Target, bacterial holo-[acyl-carrier-protein] synthase: MRVGCDIIAISRIEKIHSRHGKNFLDKFLNPKEQILIKNPATLAGLWAAKEAASKALGVGICELCSFFDIEISKDEKNAPKLKYSQKITKDFNITQTSLSISHDNGFAIAIVAVV

Starting nanobody, numbered sequentially along the chain: QVQLQESGGGLVQAGGSLRLSCVASGRNFILYAAVWFRQAPGKERKFVAAITDRRTEYAESVKGRFTISRDNAKNTVHLQMNSLKPEDTAVYYCHSLDYKTLKQYWGKGTQVTVSS

Predicted structure:
Amino acid sequence: MRVGCDIIAISRIEKIHSRHGKNFLDKFLNPKEQILIKNPATLAGLWAAKEAASKALGVGICELCSFFDIEISKDEKNAPKLKYSQKITKDFNITQTSLSISHDNGFAIAIVAVV
Amino acid sequence: QVQLQESGGGLVQAGGSLRLSCVASGRNFILYAAVWFRQAPGKERKFVAAITDRRTEYAESVKGRFTISRDNAKNTVHLQMNSLKPEDTAVYYCHSLDYKTLKQYWGKGTQVTVSS
Repeated sequence: MRVGCDIIAISRIEKIHSRHGKNFLDKFLNPKEQILIKNPATLAGLWAAKEAASKALGVGICELCSFFDIEISKDEKNAPKLKYSQKITKDFNITQTSLSISHDNGFAIAIVAVV
Repeated sequence: QVQLQESGGGLVQAGGSLRLSCVASGRNFILYAAVWFRQAPGKERKFVAAITDRRTEYAESVKGRFTISRDNAKNTVHLQMNSLKPEDTAVYYCHSLDYKTLKQYWGKGTQVTVSS
């Protein structure tokens, strides 16, 4: 089992978003993922989730694992779900993924478990 | 107040085509990013197609049959649906994000019914 974690200040995400606007969103989220944004806290949570997912592989966001190798969605109960690209899934022999996102006191945290 | 209004739904025979439109109205709102979802009776709402300035994206079940496009002059997004199948029967919803405020907007939906 592999685990990755990331924590980020929501204010840092707010500053980047205010400076770069839609270019920031397009940098790390596909159109389907952008509909998950409800406020700066959820935006920060999506960032933390992708960082945590790349850390769970032991690599971080890099040429081996880009933001677009990681897709976040919601299930029918509105719980976050995570899927790696076919290439990553194959290369790391991934059979299961789990994602949890939380926000408190101006921070967003995400935890990813990979089997 | 921003409003999204879908139109173009209806009843069509399998193999037929429909063109859905989503028109945005409201002060200073531009449909820069839009997503179509659909919801069959008793099912969860599912992604169909999305468009931004830089990319389009399609669910596998509609790839090659549906085409999403944007008309910025009319603040409208279209979903051209060809080769329709009974499993495409659903209420189709338009959704958009205001990239400045991060607010989400949903239309009221338009019914698409595909008869066999």

The site was a largely helical patch of the target. Its P31, I35, I37, P40, L43 and F68 offered nonpolar surface, among polar and charged residues including H17, K22, D26, N30, K32 and Q34. Each design made one substitution in the parent, the best nanobody so far. All structures and binding effects here came from computation, not experiment.

## Design 1: L102I

The binder's L102, in CDR3, lay against target H17, I37, N39 and P40. With isoleucine there, the design ranked far worse and had no reliable pose. Moving the branch nearer the backbone may have spoiled the fit despite preserving hydrophobicity.

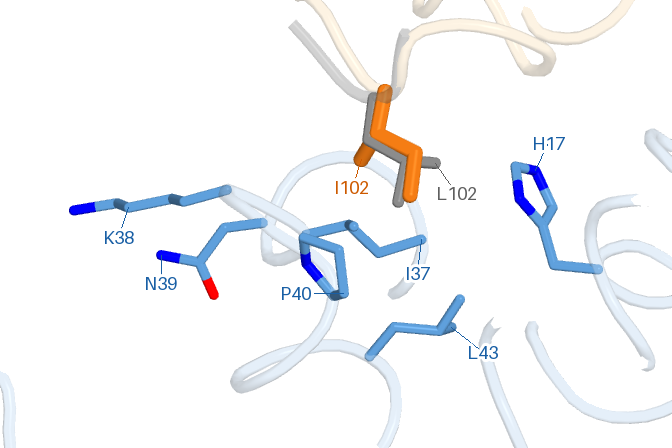
L102I near target H17, I37, N39 and P40, with the old side chain gray, the new one orange and target residues blue. The close-ups each come from a single predicted structure, whose polar contacts are dashed; the discussion ignores those that don't recur across predictions.

## Design 2: R55P

In CDR2, R55 packed against target P31 and F68. Proline was predicted to bind far more weakly, and the complex could not be modelled with confidence. It lacks arginine's reach and may also have distorted the loop.

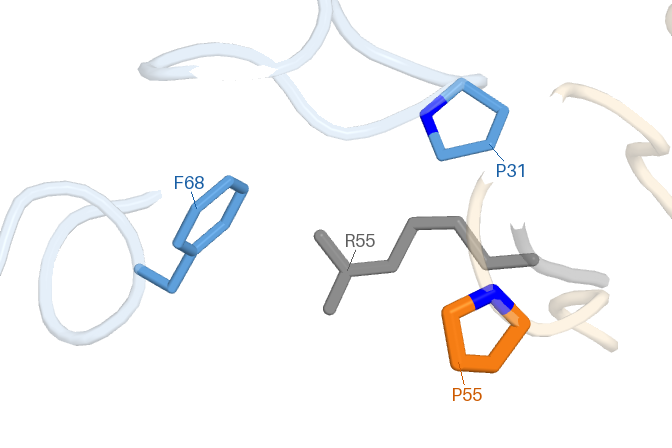
R55P, overlaid on the parent's pose, beside target P31 and F68.

## Design 3: Y99L

Y99 of CDR3 rested on target G21 and K22, while its backbone hydrogen-bonded to target H17. The modelled interface deteriorated sharply with leucine, leaving the pose uncertain. A flat ring probably covers the glycine and lysine better than a branched chain.

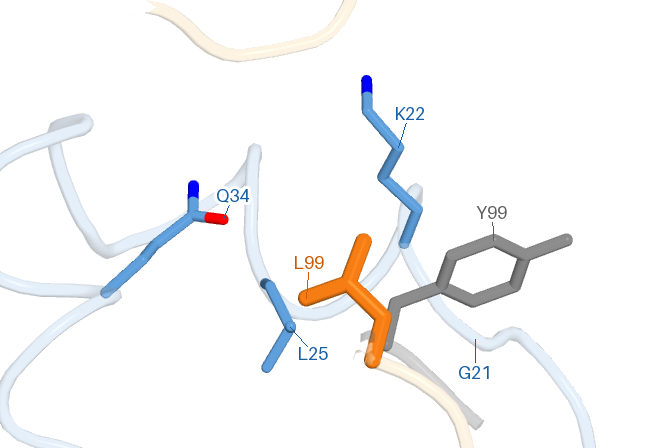
Y99L beside target G21 and K22.

## Design 4: Q104Y

Q104, in CDR3, touched target I35 and hydrogen-bonded to the backbone of target I35 and I37. Tyrosine ranked far worse. No dependable pose emerged, but its long ring may have been unable to place a polar group against that backbone.

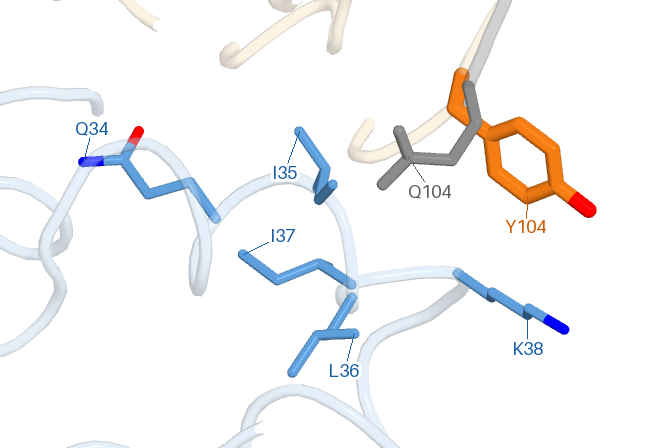
Q104Y beside the target stretch from Q34 to K38.

## Design 5: Y32N

The binder's Y32, in CDR1, leaned on target K22 and hydrogen-bonded to target D26. Asparagine was expected to reduce affinity, and its pose was unresolved. It was probably too short to provide both the packing and the bond.

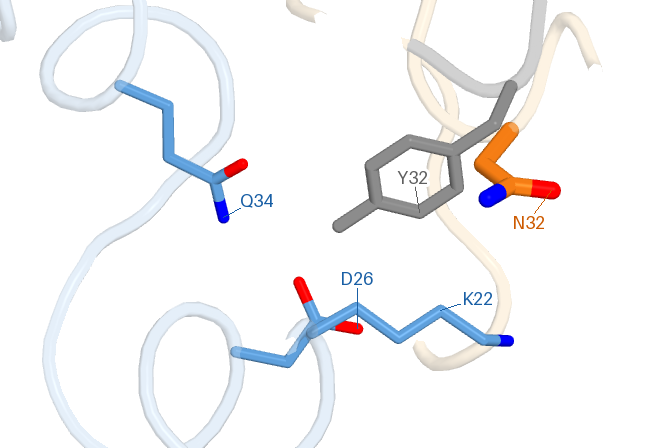
Y32N near target K22, D26 and Q34.

## Design 6: L102S

Serine replaced the leucine that contacted target H17, I37, N39 and P40. This design ranked far below the parent and yielded no trustworthy pose. A small polar side chain presumably left that surface uncovered.

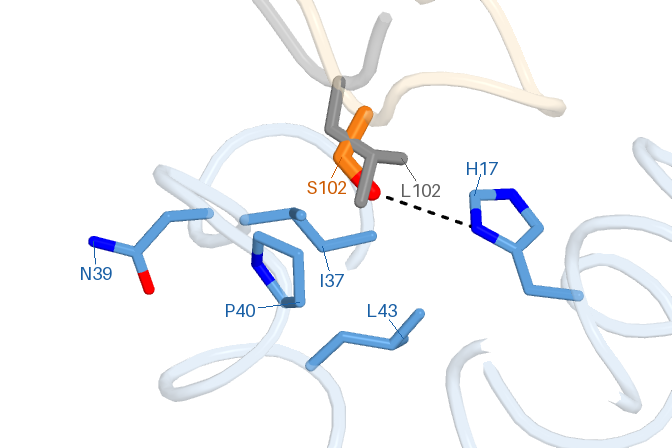
L102S near target H17, I37, N39, P40 and L43.

## Design 7: Y99W

Tryptophan took the place of the tyrosine lying on target G21 and K22. Predicted binding was essentially unchanged, and the parent was retained. W99 kept that packing and the backbone bond to target H17, while binder R54 gained a salt bridge to target D26. Alongside the leucine result, this suggested that an aromatic face mattered more than tyrosine's hydroxyl.

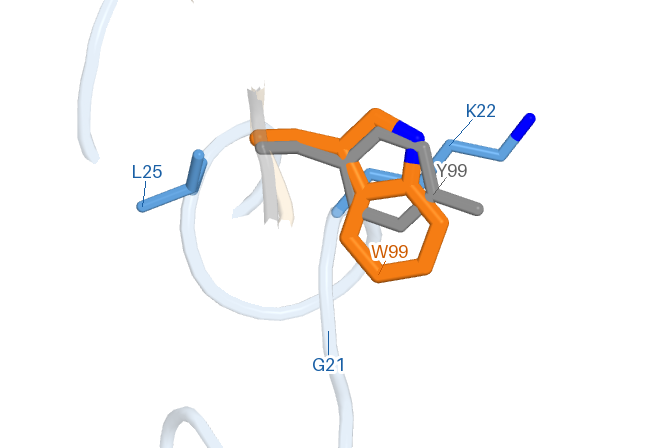
Y99W beside target G21, K22 and L25.

## Design 8: E57P

E57, in CDR2, packed against target N30 and K32 and formed a salt bridge with the lysine, although it also sat near the like-charged target E71. Proline was expected to reduce affinity greatly and gave no credible pose. Losing the carboxylate, constraining the backbone, or both could have been responsible.

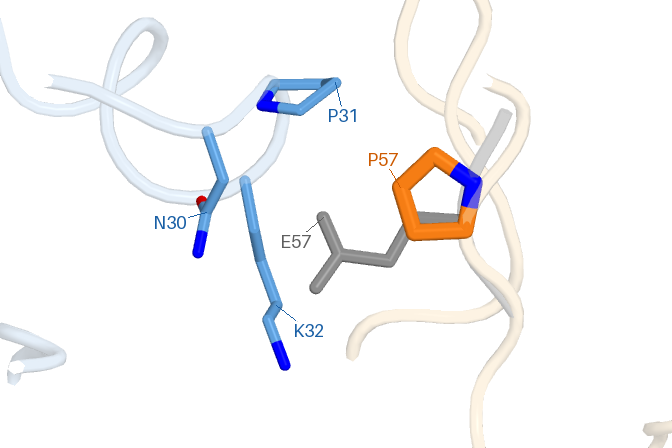
E57P, overlaid on the parent's pose, beside target N30, P31 and K32.

## Design 9: Q104H

Histidine replaced the glutamine that bonded to the backbone of target I35 and I37. The modelled interface improved, and this design became the parent. H104 still touched I35 but kept only the bond to I37. Elsewhere, binder D53 gained packing on target K22, and binder L97 on target Q34. A compact ring with hydrogen-bonding nitrogens may have fitted where tyrosine's longer one did not.

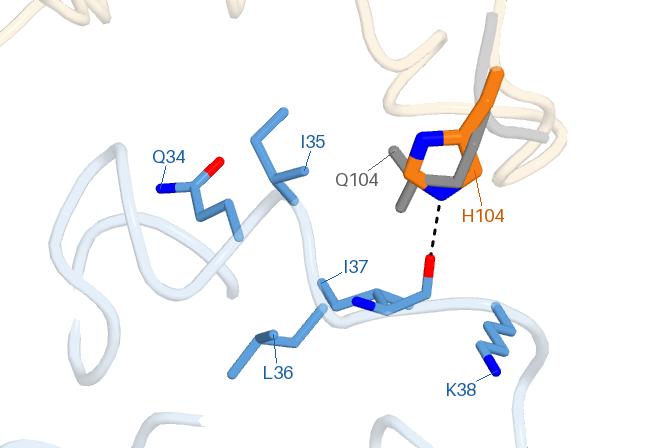
Q104H beside target I35, I37 and their neighbors.

## Design 10: E57D

In the new parent, E57 contacted target N30, P31 and K32, hydrogen-bonding to N30 and the K32 backbone. Shortening it to aspartate left the ranking about level, so glutamate stayed. D57 touched only P31, and binder D53 lost its packing on target K22. The glutamate's hydrogen bonds therefore seemed dispensable.

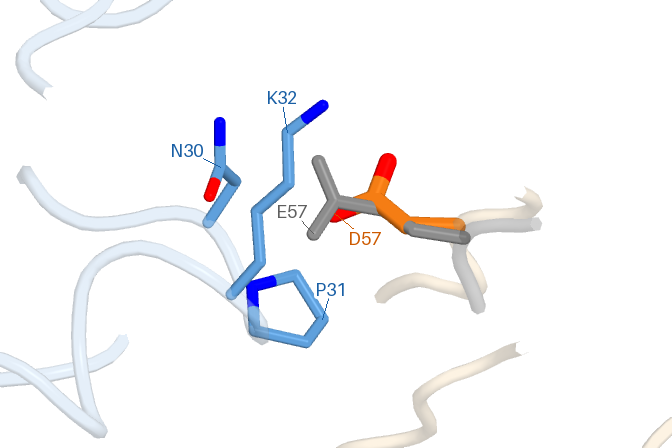
E57D beside target N30, P31 and K32.

## Design 11: L102F

L102 still sat against target H17, I37, N39 and P40. With phenylalanine, the nanobody was predicted to bind more tightly, and the substitution joined Q104H in the parent. F102 met the same residues, while binder L97 gained contact with target I37. The broad ring probably covered this patch more fully than leucine, isoleucine or serine could.

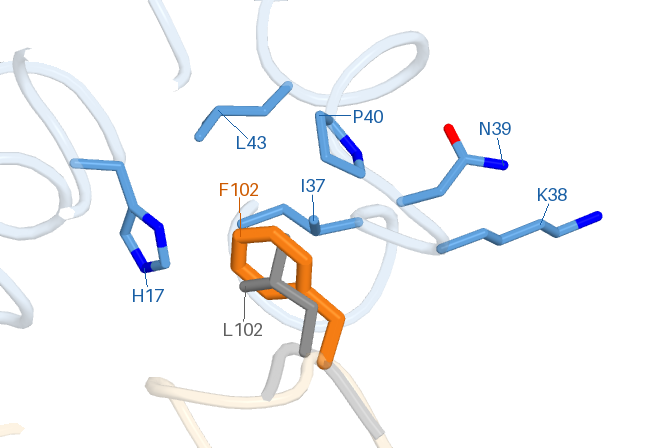
L102F near target H17, I37, N39, P40 and L43.

## Design 12: E57D

Aspartate was tried again, in a parent whose E57 packed on target N30 and P31 and bonded to N30 and the target K32 backbone. The design ranked about the same and was not kept. D57 touched only N30, again suggesting that the exact contacts here mattered little.

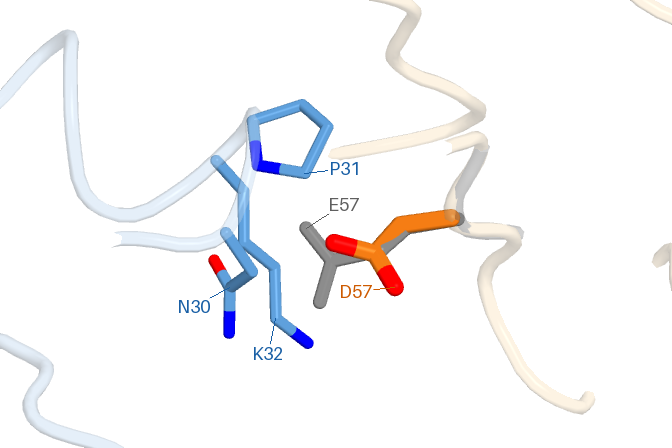
E57D in the F102 background, beside target N30, P31 and K32.

## Design 13: Y32K

Lysine replaced the tyrosine spanning target K22 and D26. The modelled interface deteriorated severely. The new lysine only grazed K22 and made no bond to D26. Binder T52 and R55 also lost contact with target P31, although H104 gained a bond to the target I35 backbone. Losing the ring and placing a positive charge beside K22 may both have hurt.

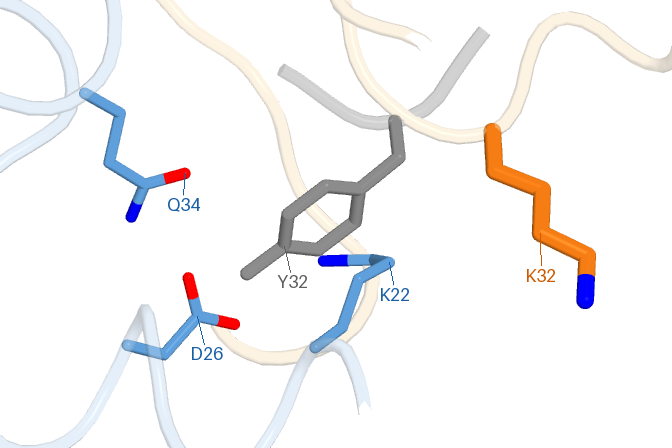
Y32K near target K22, D26 and Q34.

## Design 14: L97V

L97, in CDR3, touched target Q34 and I37. Valine ranked better and was carried forward. V97 packed on target I35 instead, while binder R54 formed a salt bridge with target D26 and binder D53 no longer sat close to that like charge. The smaller side chain may have let the nanobody settle differently, though the contacts did not single out a cause.

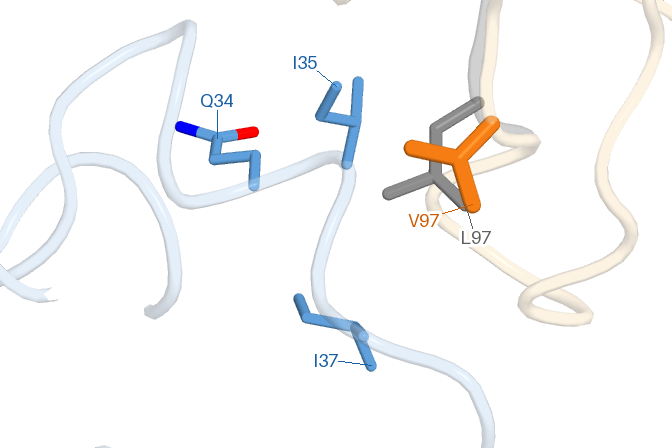
L97V near target Q34, I35 and I37.

## Design 15: R55Y

In this parent, R55 hydrogen-bonded to target N30 as well as packing on target P31 and F68. Tyrosine was predicted to bind much more weakly. Y55 kept the packing and reached target D26, but the N30 bond and the binder's R54 salt bridge disappeared. Binder D53 and E57 also came near target D26 and E71, respectively. Arginine's positive charge, absent from both tyrosine and proline, may have helped offset these neighboring acids.

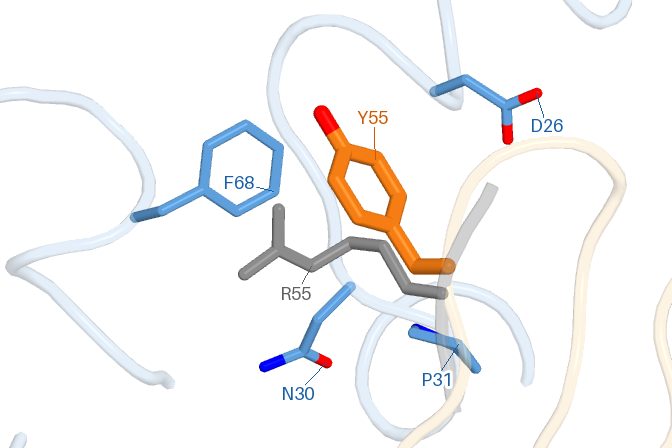
R55Y among target D26, N30, P31 and F68.

## Design 16: A33L

The binder's A33, in CDR1, scarcely reached target Q34. Leucine was expected to enhance affinity, and this design became the parent. L33 packed against target P31, Q34 and I35, and binder Y32 gained packing and a hydrogen bond with Q34. Binder F47 now touched I35, while H95, V97 and H104 ceased to. Leucine probably filled space that alanine had left empty, outweighing those losses.

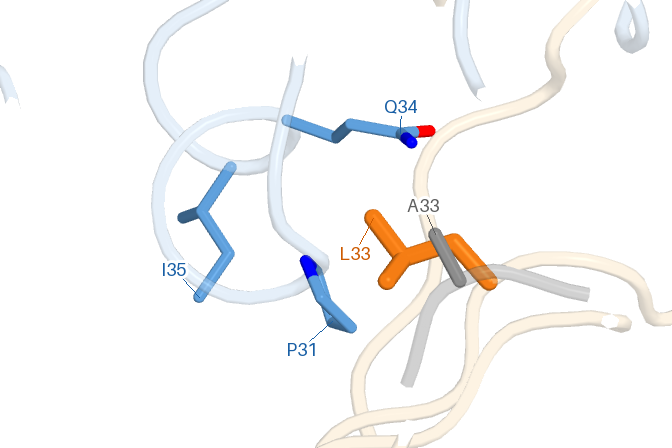
A33L beside target P31, Q34 and I35.

## Design 17: Y32R

Y32 now packed against target K22, D26 and Q34 and hydrogen-bonded to the last two. Arginine ranked worse and was not adopted. R32 kept only the K22 contact, forming no salt bridge with D26. Binder H95, V97 and H104 returned to target I35 as F47 left it. Like asparagine and lysine, arginine apparently could not reproduce tyrosine's combination of a ring and a well-placed hydroxyl.

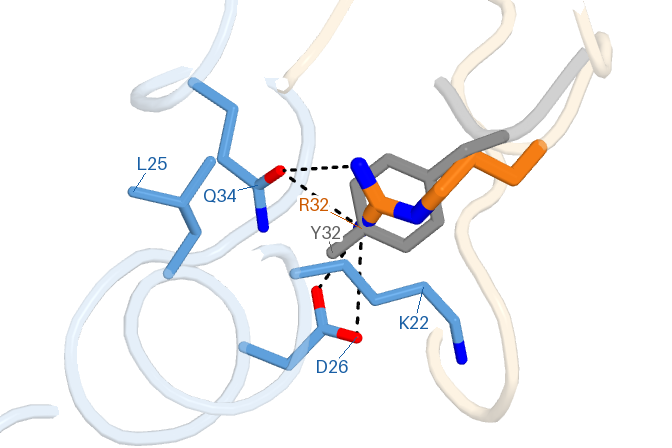
Y32R near target K22, D26 and Q34.

## What the target wants from a binder

The best nanobody was design 16, carrying A33L+L97V+L102F+Q104H. It ranked far above the start and had a confidently predicted interface.

Final sequence: QVQLQESGGGLVQAGGSLRLSCVASGRNFILYLAVWFRQAPGKERKFVAAITDRRTEYAESVKGRFTISRDNAKNTVHLQMNSLKPEDTAVYYCHSVDYKTFKHYWGKGTQVTVSS

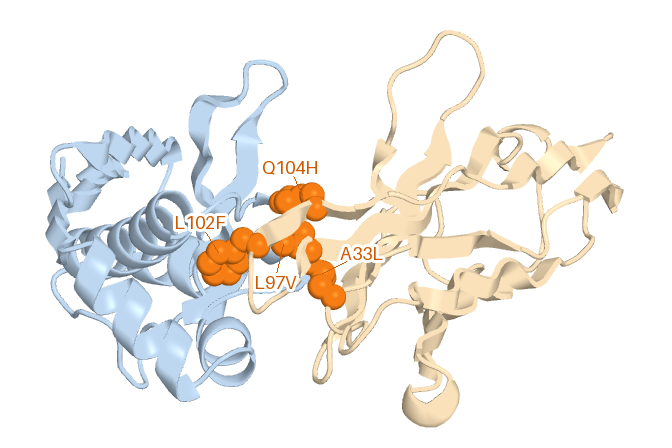
The final complex, with the target pale blue, the binder pale orange and the substituted side chains shown as orange spheres.

The predictions favored nonpolar cover over target P31 and I35, supplied by binder L33 together with V35, F37, F47, A50 and T52, with valine preferred to leucine at nearby position 97. They also favored aromatic side chains at separate parts of the site: phenylalanine at binder position 102 against target H17, I37, N39, P40 and L43; tyrosine or tryptophan at 99 over target G21 and K22; and tyrosine at 32, bonding to target D26 and Q34.

Among the polar binder positions, the models preferred histidine at 104, against the target I37 backbone, and arginine at 55, over target P31 and F68. Either acidic residue served at 57. Binder D53 paired with target K22, but its contribution was never tested by substitution.

The predictions argued against proline at 55 or 57, tyrosine at 55 or 104, leucine at 99, isoleucine or serine at 102, and asparagine or a positive charge at 32. Added bulk was favored only where its shape and chemistry appeared to match the target surface.